The target is the phosphocarrier protein HPr from Clostridia, or possibly one domain of it, and the binder is an antibody Fv.

Target sequence: MLNKKFTIISAEGLHLRTAGILANELCKYDCDSEILYKGDMINAKSLLNIMAACIKCGDEIELQCNGIDEKEAIEKAEKLIASDFNVD

Starting design: VH: DVQLVESGGGLVQPGGSRKLSCAASGFTFDDSAMHWVRQAPEMGLEWVAYISADGASIYYGDTVKGRFTISRDNPKNTLFLQMTSLRSEDTAMYYCARRRYTDGIDTRDFGYWGQGTSVTVSS VL: NIMLTQSPSSLAVSAGERVTMSCKSTQSLFNPRLGNNYLAWYQQKPGQSPKLLIYWASTRHSGVPDRFTGSGSGTDFTLTINSVQPEDLAVYYCHQYVGIRTFGGGTKLEIK

A model of the two together, with the target as the first chain:
């Protein structure tokens, strides 16, 4: 199991487009992926669960991945967030 | 419909080599991590290897590590297992398997299996 | 690795009888945050590949007859076939997918 903290820098936070990109990419991995945000654990593979959390620009989240490819899932999330969800 | 079709099995002498293939269709192959699972004739199922969707990440079961190489050709929708230094305990039916993701829900079980290809290691 | 132990290794029953088989894990398969047990049951008929029956310990996969019931949580799990049919002749495997994926040794069901 691996945990990593991220600050959300996108102006829209994790909402619609950015939440969709994150959830869709994490769904490619075999491991569980969960977001800890303000004491709540959120299914990071679910667009609807991420949107319902109302995560805003400047907020900190902790991504927890547990499974065989947990390292790769965390690294992909880091790249997405650092690039402000610029995927091609 | 998801289809996985293994090939390349057969009889091999101990210490020999063999390359298995798995042809995939009915889903976006380059968005899916893939697995090999084997079943010895009188044994249960054993997970063998994993490869990520982009091929950058690879893991093996302890019993095959150092002897087997998993790879994929995404343009050709094909998964491979290169086996070397084969032993009698590698005799098994080899399946490719895929995690089930349905209606936006990742259930993570192996919901998709091929029909398998048989490898027999015997002198 | 998380080890799965199935029992019995085999059993034989008459059609129409109720059967119960066990799968025990060396570690909890329950995720309390998402509320799921990461255990599946597979049916493997002679000459066929495994077929998913139950996921999340108790959820029946689409198309699986309702005579198949999965139950249990944490470390102790049960597959029940309420009224066994001749076509249920198979080996049944449990599978955990919390971490590195492992399988039970199987329970062979024969119909007298």
């Amino acid at each position: 199991m691996l945990n990593k903290k991220f600050t959300i820098i996108s102006a829209e936070g994790l909402h619609l487009r950015t939440a969709g990109i994150l959830a869709n990419e994490l769904c490619k991995y075999d491991c569980d992926s969960e977001i800890l945000y303000k004491g709540d654990m959120i299914n990071a593979k679910s667009l609807l669960n991420i949107m319902a959390a109302c995560i805003k620009c400047g907020d900190e989240i902790e991504l927890q991945c547990n499974g065989i490819d947990e390292k790769e899932a965390i690294e992909k999330a880091e790249k997405l967030i650092a690039s402000d969800f610029n995927v091609d | 419909d998801v289809q996985l079709v293994e090939s390349g099995g057969g009889l091999v002498q101990p210490g020999g080599s063999r390359k298995l293939s798995c042809a995939a269709s009915g889903f976006t192959f380059d968005d899916s991590a893939m697995h090999w699972v084997r079943q010895a004739p009188e044994m249960g199922l054993e997970w063998v290897a994993y490869i990520s969707a982009d091929g950058a990440s690879i893991y093996y079961g302890d019993t095959v590590k150092g002897r087997f190489t998993i790879s994929r050709d995404n343009p050709k929708n094909t998964l491979f297992l290169q086996m070397t230094s084969l032993r009698s305990e590698d005799t098994a039916m080899y399946y490719c398997a895929r995690r089930r993701y349905t209606d936006g829900i990742d259930t993570r079980d192996f919901g998709y299996w091929g029909q398998g290809t048989s490898v027999t290691v015997s002198s | 690795n998380i080890m799965l132990t199935q029992s019995p290794s085999s059993l034989a029953v008459s059609a129409g009888e109720r059967v119960t088989m066990s799968c025990k894990s060396t570690q909890s398969l329950f995720n309390p945050r998402l509320g799921n047990n990461y255990l599946a049951w597979y049916q493997q008929k002679p000459g066929q590949s495994p077929k998913l029956l139950i996921y999340w310990a108790s959820t029946r996969h689409s198309g699986v007859p309702d005579r198949f019931t999965g139950s249990g949580s944490g470390t102790d799990f049960t597959l029940t076939i309420n009224s066994v049919q001749p076509e249920d002749l198979a080996v049944y495997y449990c599978h955990q997918y919390v971490g590195i994926r492992t399988f039970g040794g199987g329970t062979k069901l024969e119909i007298k």

The site centers on target residues C27 to E34, with N43, K45, I68, D69 and E72 nearby. It is largely acidic, apart from a few lysines and nonpolar side chains. Antibody residues are labeled VH or VL and numbered sequentially along each chain; all other residues belong to the target. Every structure, and every gain, loss or lack of change, is a computational estimate rather than a measurement.

## Candidate 1: VH D31K

VH D31, in CDR-H1, lies against K28 and forms a salt bridge with it. With lysine here, predicted affinity is lower than for the starting design, which remains the running best. The new side chain only grazes C27 and K28, probably because a complementary charge has become a like one.

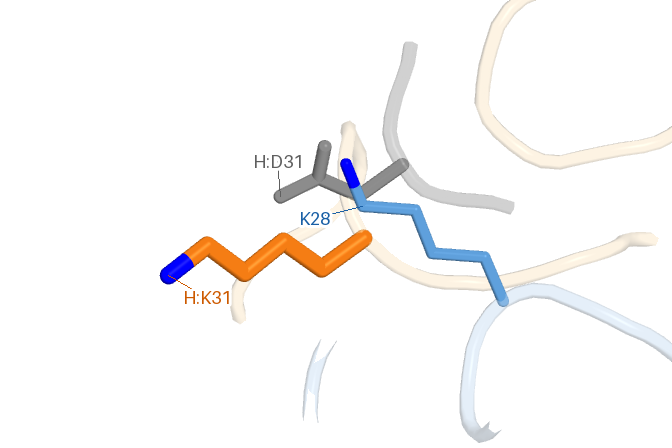
VH D31K beside K28, with the old side chain in gray, the new one in orange and target residues in blue. The close-ups each come from a single predicted structure, whose polar contacts are dashed; the discussion ignores those that don't recur across predictions.

## Candidate 2: VH R99K

VH R99, in CDR-H3, hydrogen-bonds to the backbone of C27 and Y29, contacts D30 and sits near the like charge of K45. The lysine variant scores about level with the running best and is not kept. Only the Y29 bond disappears, suggesting that either long, basic side chain can serve.

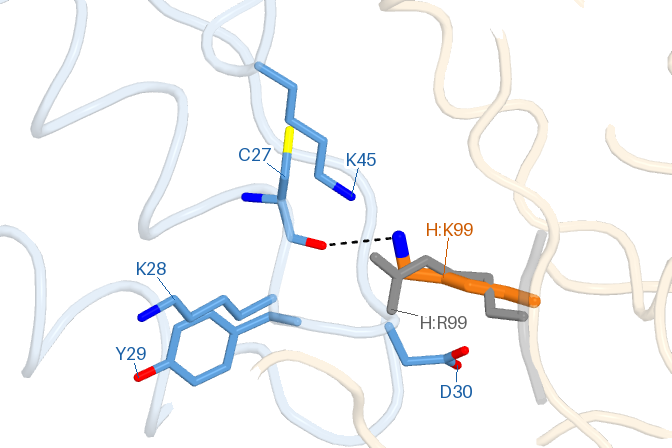
VH R99K with C27, K28, Y29, D30 and K45.

## Candidate 3: VL N31D

VL N31, in CDR-L1, hydrogen-bonds to E34. Aspartate is computed to be neutral and is not adopted. It places a negative charge near D32 and E34, but VL R33 gains a salt bridge to D32 and packing against E34, which may offset the repulsion.

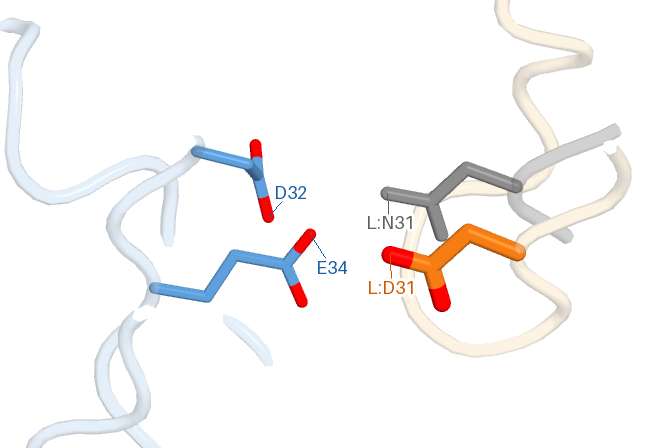
VL N31D with D32 and E34.

## Candidate 4: VH S57R

VH S57, in CDR-H2, touches and hydrogen-bonds to E72. With arginine, the design is predicted to bind far worse, and serine stays. No reliable pose emerges. Although the charge should suit E72, the side chain may be too large for the space.

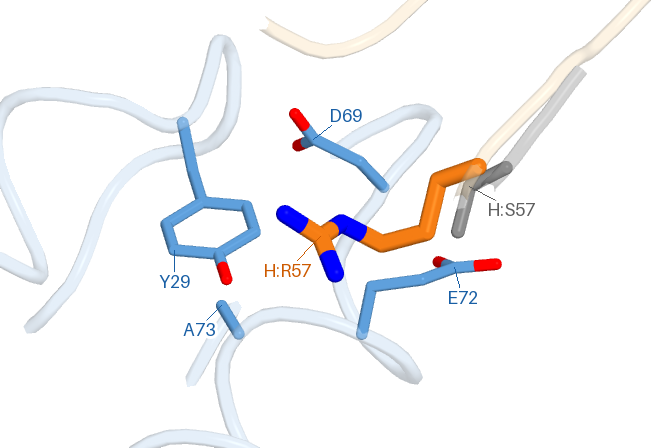
VH S57R laid onto the earlier design's pose, with Y29, D69, E72 and A73.

## Candidate 5: VL R101S

VL R101, in CDR-L3, forms a salt bridge with D30. The serine variant scores far below the running best and is dropped. Its binding geometry is uncertain, but a short, neutral side chain cannot replace the ion pair, which likely helps anchor the Fv.

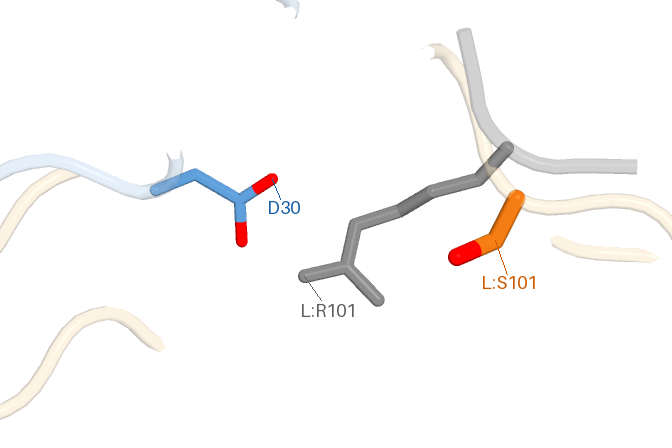
VL R101S with D30.

## Candidate 6: VH Y50R

VH Y50, in CDR-H2, rests against I68 and D69 and hydrogen-bonds to D69. Arginine is computed to be strongly unfavorable, so tyrosine is retained. The complex cannot be modelled with confidence. A flexible cation is presumably a poor substitute for a flat ring against I68, even with acids nearby.

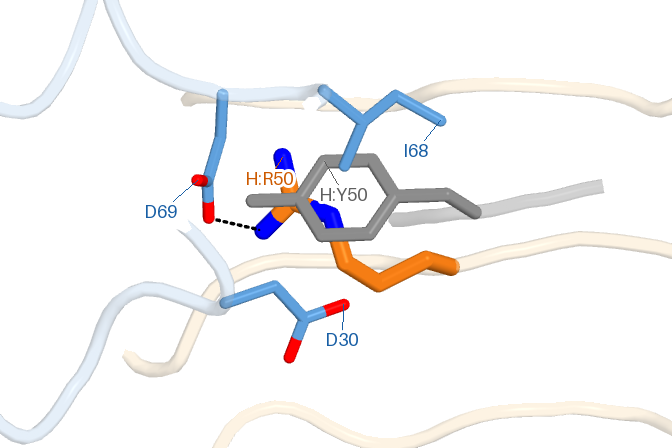
VH Y50R with D30, I68 and D69.

## Candidate 7: VH S57V

This mutation replaces the serine that hydrogen-bonds to E72 with valine. Predicted affinity is essentially unchanged, as is the running best. Valine still touches E72, while VH D31 loses its packing against K28. The serine hydroxyl appears dispensable.

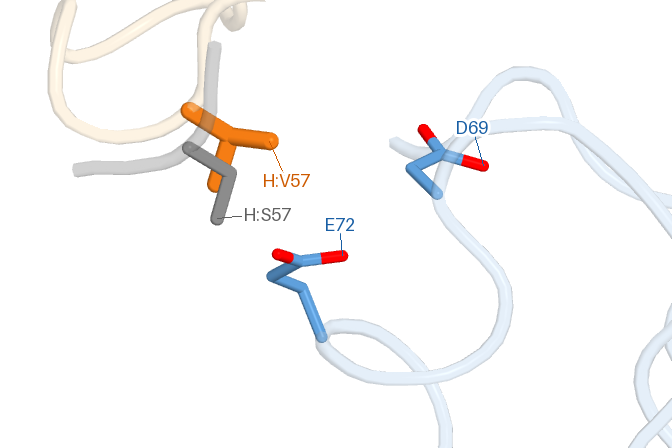
VH S57V with D69 and E72.

## Candidate 8: VH Y50V

Valine now replaces the tyrosine that contacts I68 and D69. The modelled interaction gets weaker, and the mutation is discarded. Again no dependable pose is found. Together with the arginine result, this suggests that the position needs tyrosine's reach, ring or hydroxyl, beyond simple hydrophobicity.

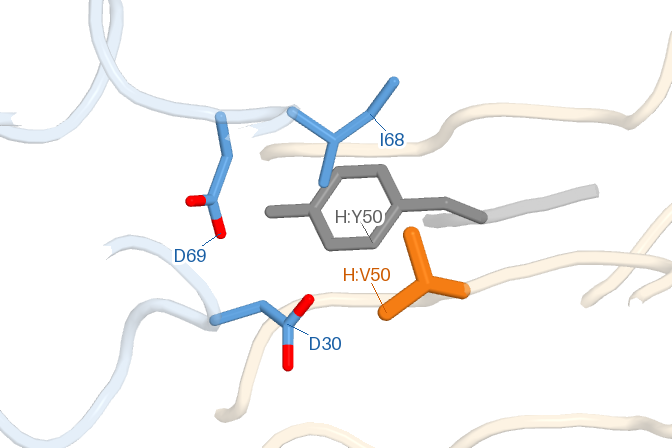
VH Y50V with D30, I68 and D69.

## Candidate 9: VH A33P

VH A33, in CDR-H1, makes only marginal contact with K28. The proline variant scores far above the starting design and becomes the running best.

Proline packs against K28, VH A53 gains a backbone-to-backbone hydrogen bond with that residue, and VH Y50 now contacts D30 and bonds to its backbone. VH D31 loses its packing and salt bridge with K28, and VH R99 its bond to Y29. The rigid ring probably seats the antibody more snugly against this stretch of backbone, outweighing those losses.

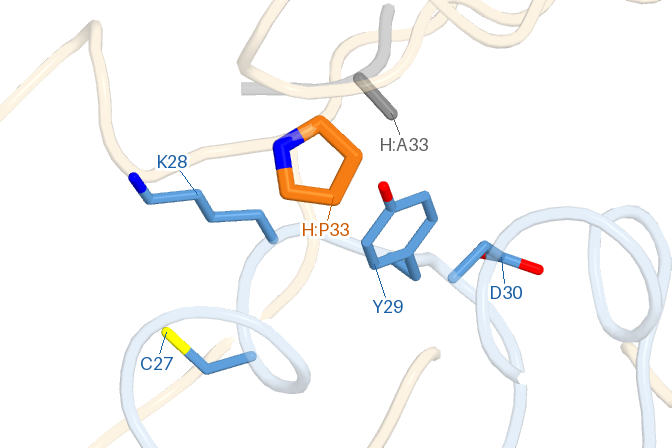
VH A33P with C27, K28, Y29 and D30.

## Candidate 10: VH T102P

VH T102, in CDR-H3, has no persistent contact with the target. Proline makes the modelled interaction much weaker and is not carried forward.

The new residue makes no lasting contact either, but its surroundings shift. VH G104 loses a backbone hydrogen bond to N43, VH R108 its salt bridge to D30, and VL R33 its contact with M1. New bonds from VL N31 to D32 and E34, and packing of VH D106 against K45, do not compensate. Proline likely distorts CDR-H3.

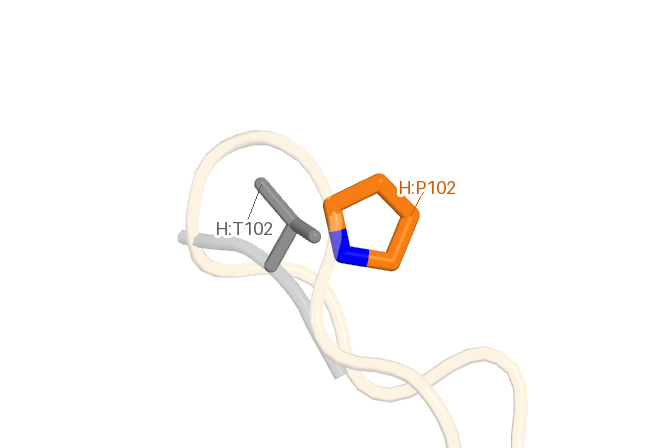
VH T102P, with no target residue close enough to be drawn.

## Candidate 11: VH D106N

VH D106, in CDR-H3, forms a salt bridge with K45. Predicted affinity is much lower with asparagine, and the running best stands.

The amide bonds to the D30 backbone instead, while VH Y50 and VH R108 lose their bonds to that backbone. VH R108 also loses its salt bridge to D30, though it packs against that residue and bonds to the N66 backbone. The negative charge thus seems both to engage K45 and to organize the network around D30.

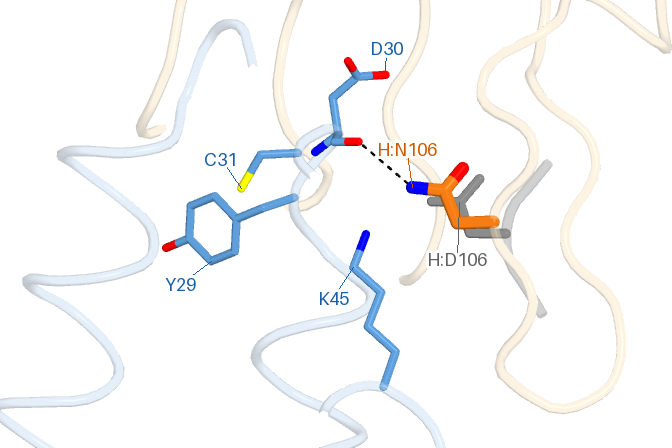
VH D106N with Y29, D30, C31 and K45.

## Candidate 12: VL N36R

VL N36, in CDR-L1, does not consistently touch the target. With arginine, the design is predicted to bind better and becomes the running best, retaining VH A33P.

The longer side chain reaches D32 and forms a salt bridge, a plausible source of the gain. Elsewhere, VH Y101 gains contact with K45, VH D54 approaches the like-charged E25, and VL R33 loses its contacts with M1 and Q64.

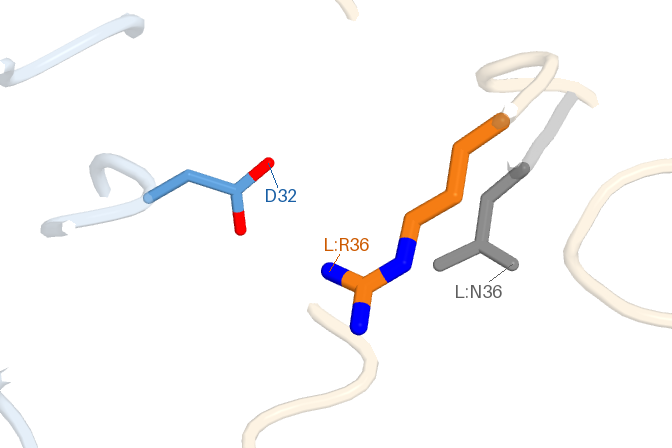
VL N36R with D32.

## Candidate 13: VH S57A

In the running best, VH S57 touches E72 without a hydrogen bond. Alanine is computed to be favorable and joins VH A33P and VL N36R in the new running best.

It packs against both D69 and E72, and VH D54 gains packing and a hydrogen bond with Y29. VH R108 loses contact with C31, and the VL R36 salt bridge to D32 disappears. A minimal side chain may let CDR-H2 settle closer, consistent with the earlier tolerance of valine but not arginine.

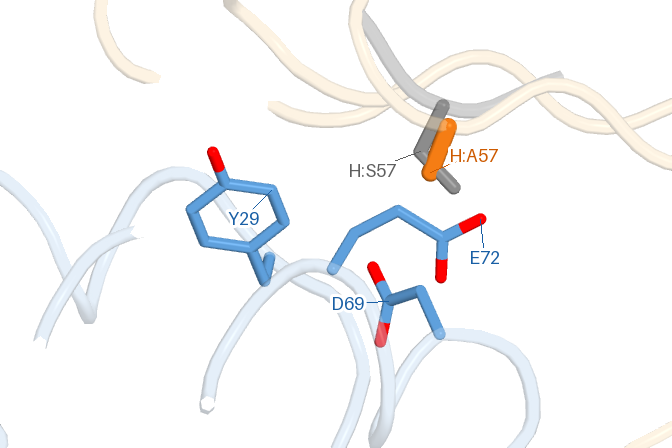
VH S57A with Y29, D69 and E72.

## Candidate 14: VH A53W

VH A53, in CDR-H2, lies against K28, and their backbones are hydrogen-bonded. The tryptophan variant scores below the running best and is set aside.

The indole contacts K28 and Y29 and bonds to Y29. VH D31 regains its K28 salt bridge, and VH P33 shifts from Y29 toward D30. However, the backbone bond to K28 is lost, as are the VH Y50 contacts with D30. The added bulk probably disrupts the close backbone fit.

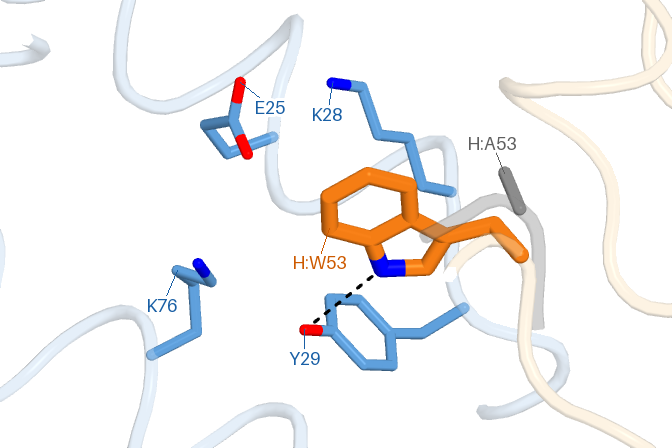
VH A53W with E25, K28, Y29 and K76.

## Candidate 15: VH D31G

VH D31 now only brushes N24, C27 and K28. Glycine leaves predicted affinity about the same and is not adopted. It stays in light contact with C27 and K28. With the salt bridge already absent, there is apparently little to lose, whereas the earlier lysine removed that bridge and added a like charge.

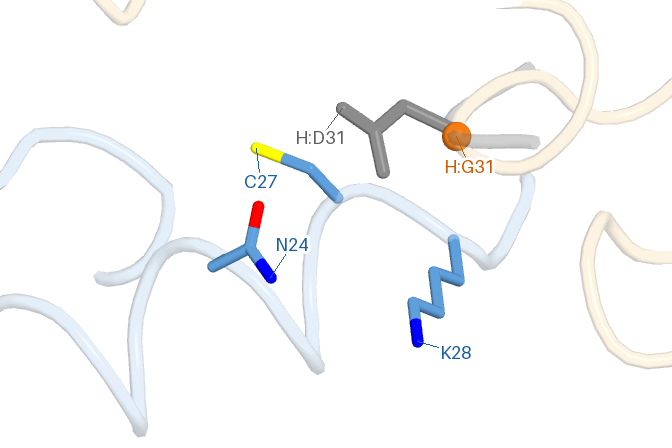
VH D31G with N24, C27 and K28.

## Final design and target preferences

Candidate 13 is the best design overall, carrying VH A33P, VH S57A and VL N36R. It has a confidently modelled interface and is predicted to bind far better than the starting design.

Final design: VH: DVQLVESGGGLVQPGGSRKLSCAASGFTFDDSPMHWVRQAPEMGLEWVAYISADGAAIYYGDTVKGRFTISRDNPKNTLFLQMTSLRSEDTAMYYCARRRYTDGIDTRDFGYWGQGTSVTVSS VL: NIMLTQSPSSLAVSAGERVTMSCKSTQSLFNPRLGRNYLAWYQQKPGQSPKLLIYWASTRHSGVPDRFTGSGSGTDFTLTINSVQPEDLAVYYCHQYVGIRTFGGGTKLEIK

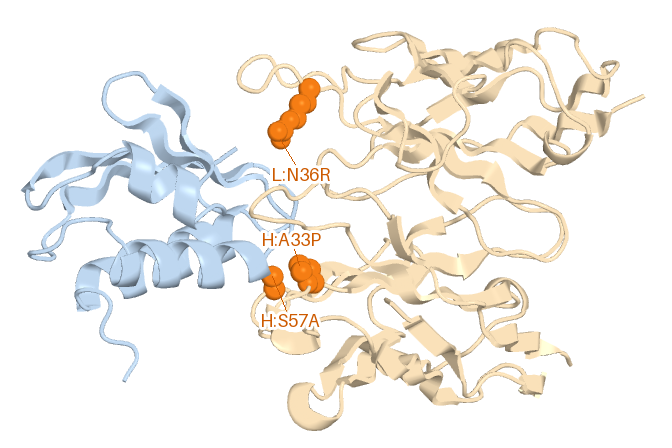
The final complex, with the target in pale blue, the binder in pale orange and the side chains that differ from the start as orange spheres.

The predictions favor a close fit along C27 to D30, with proline at VH 33, a small residue at VH 53 and arginine or lysine at VH 99. Around I68, D69 and E72, they favor tyrosine at VH 50 and alanine at VH 57. VH W47 and VH Y59 also cover I68, though neither is varied.

Charge pairing appears most important from VL R101 to D30 and from VH D106 to K45, with VH R108 also engaging D30 and D32. Arginine is favored at VL 36, although its salt bridge does not persist in the final model.

The predictions argue against bulky residues at VH 53 or VH 57, lysine at VH 31, proline at VH 102, and neutralizing VL R101 or VH D106. Despite the acidic surface, added positive charge appears to help only where it has room and displaces no useful contact.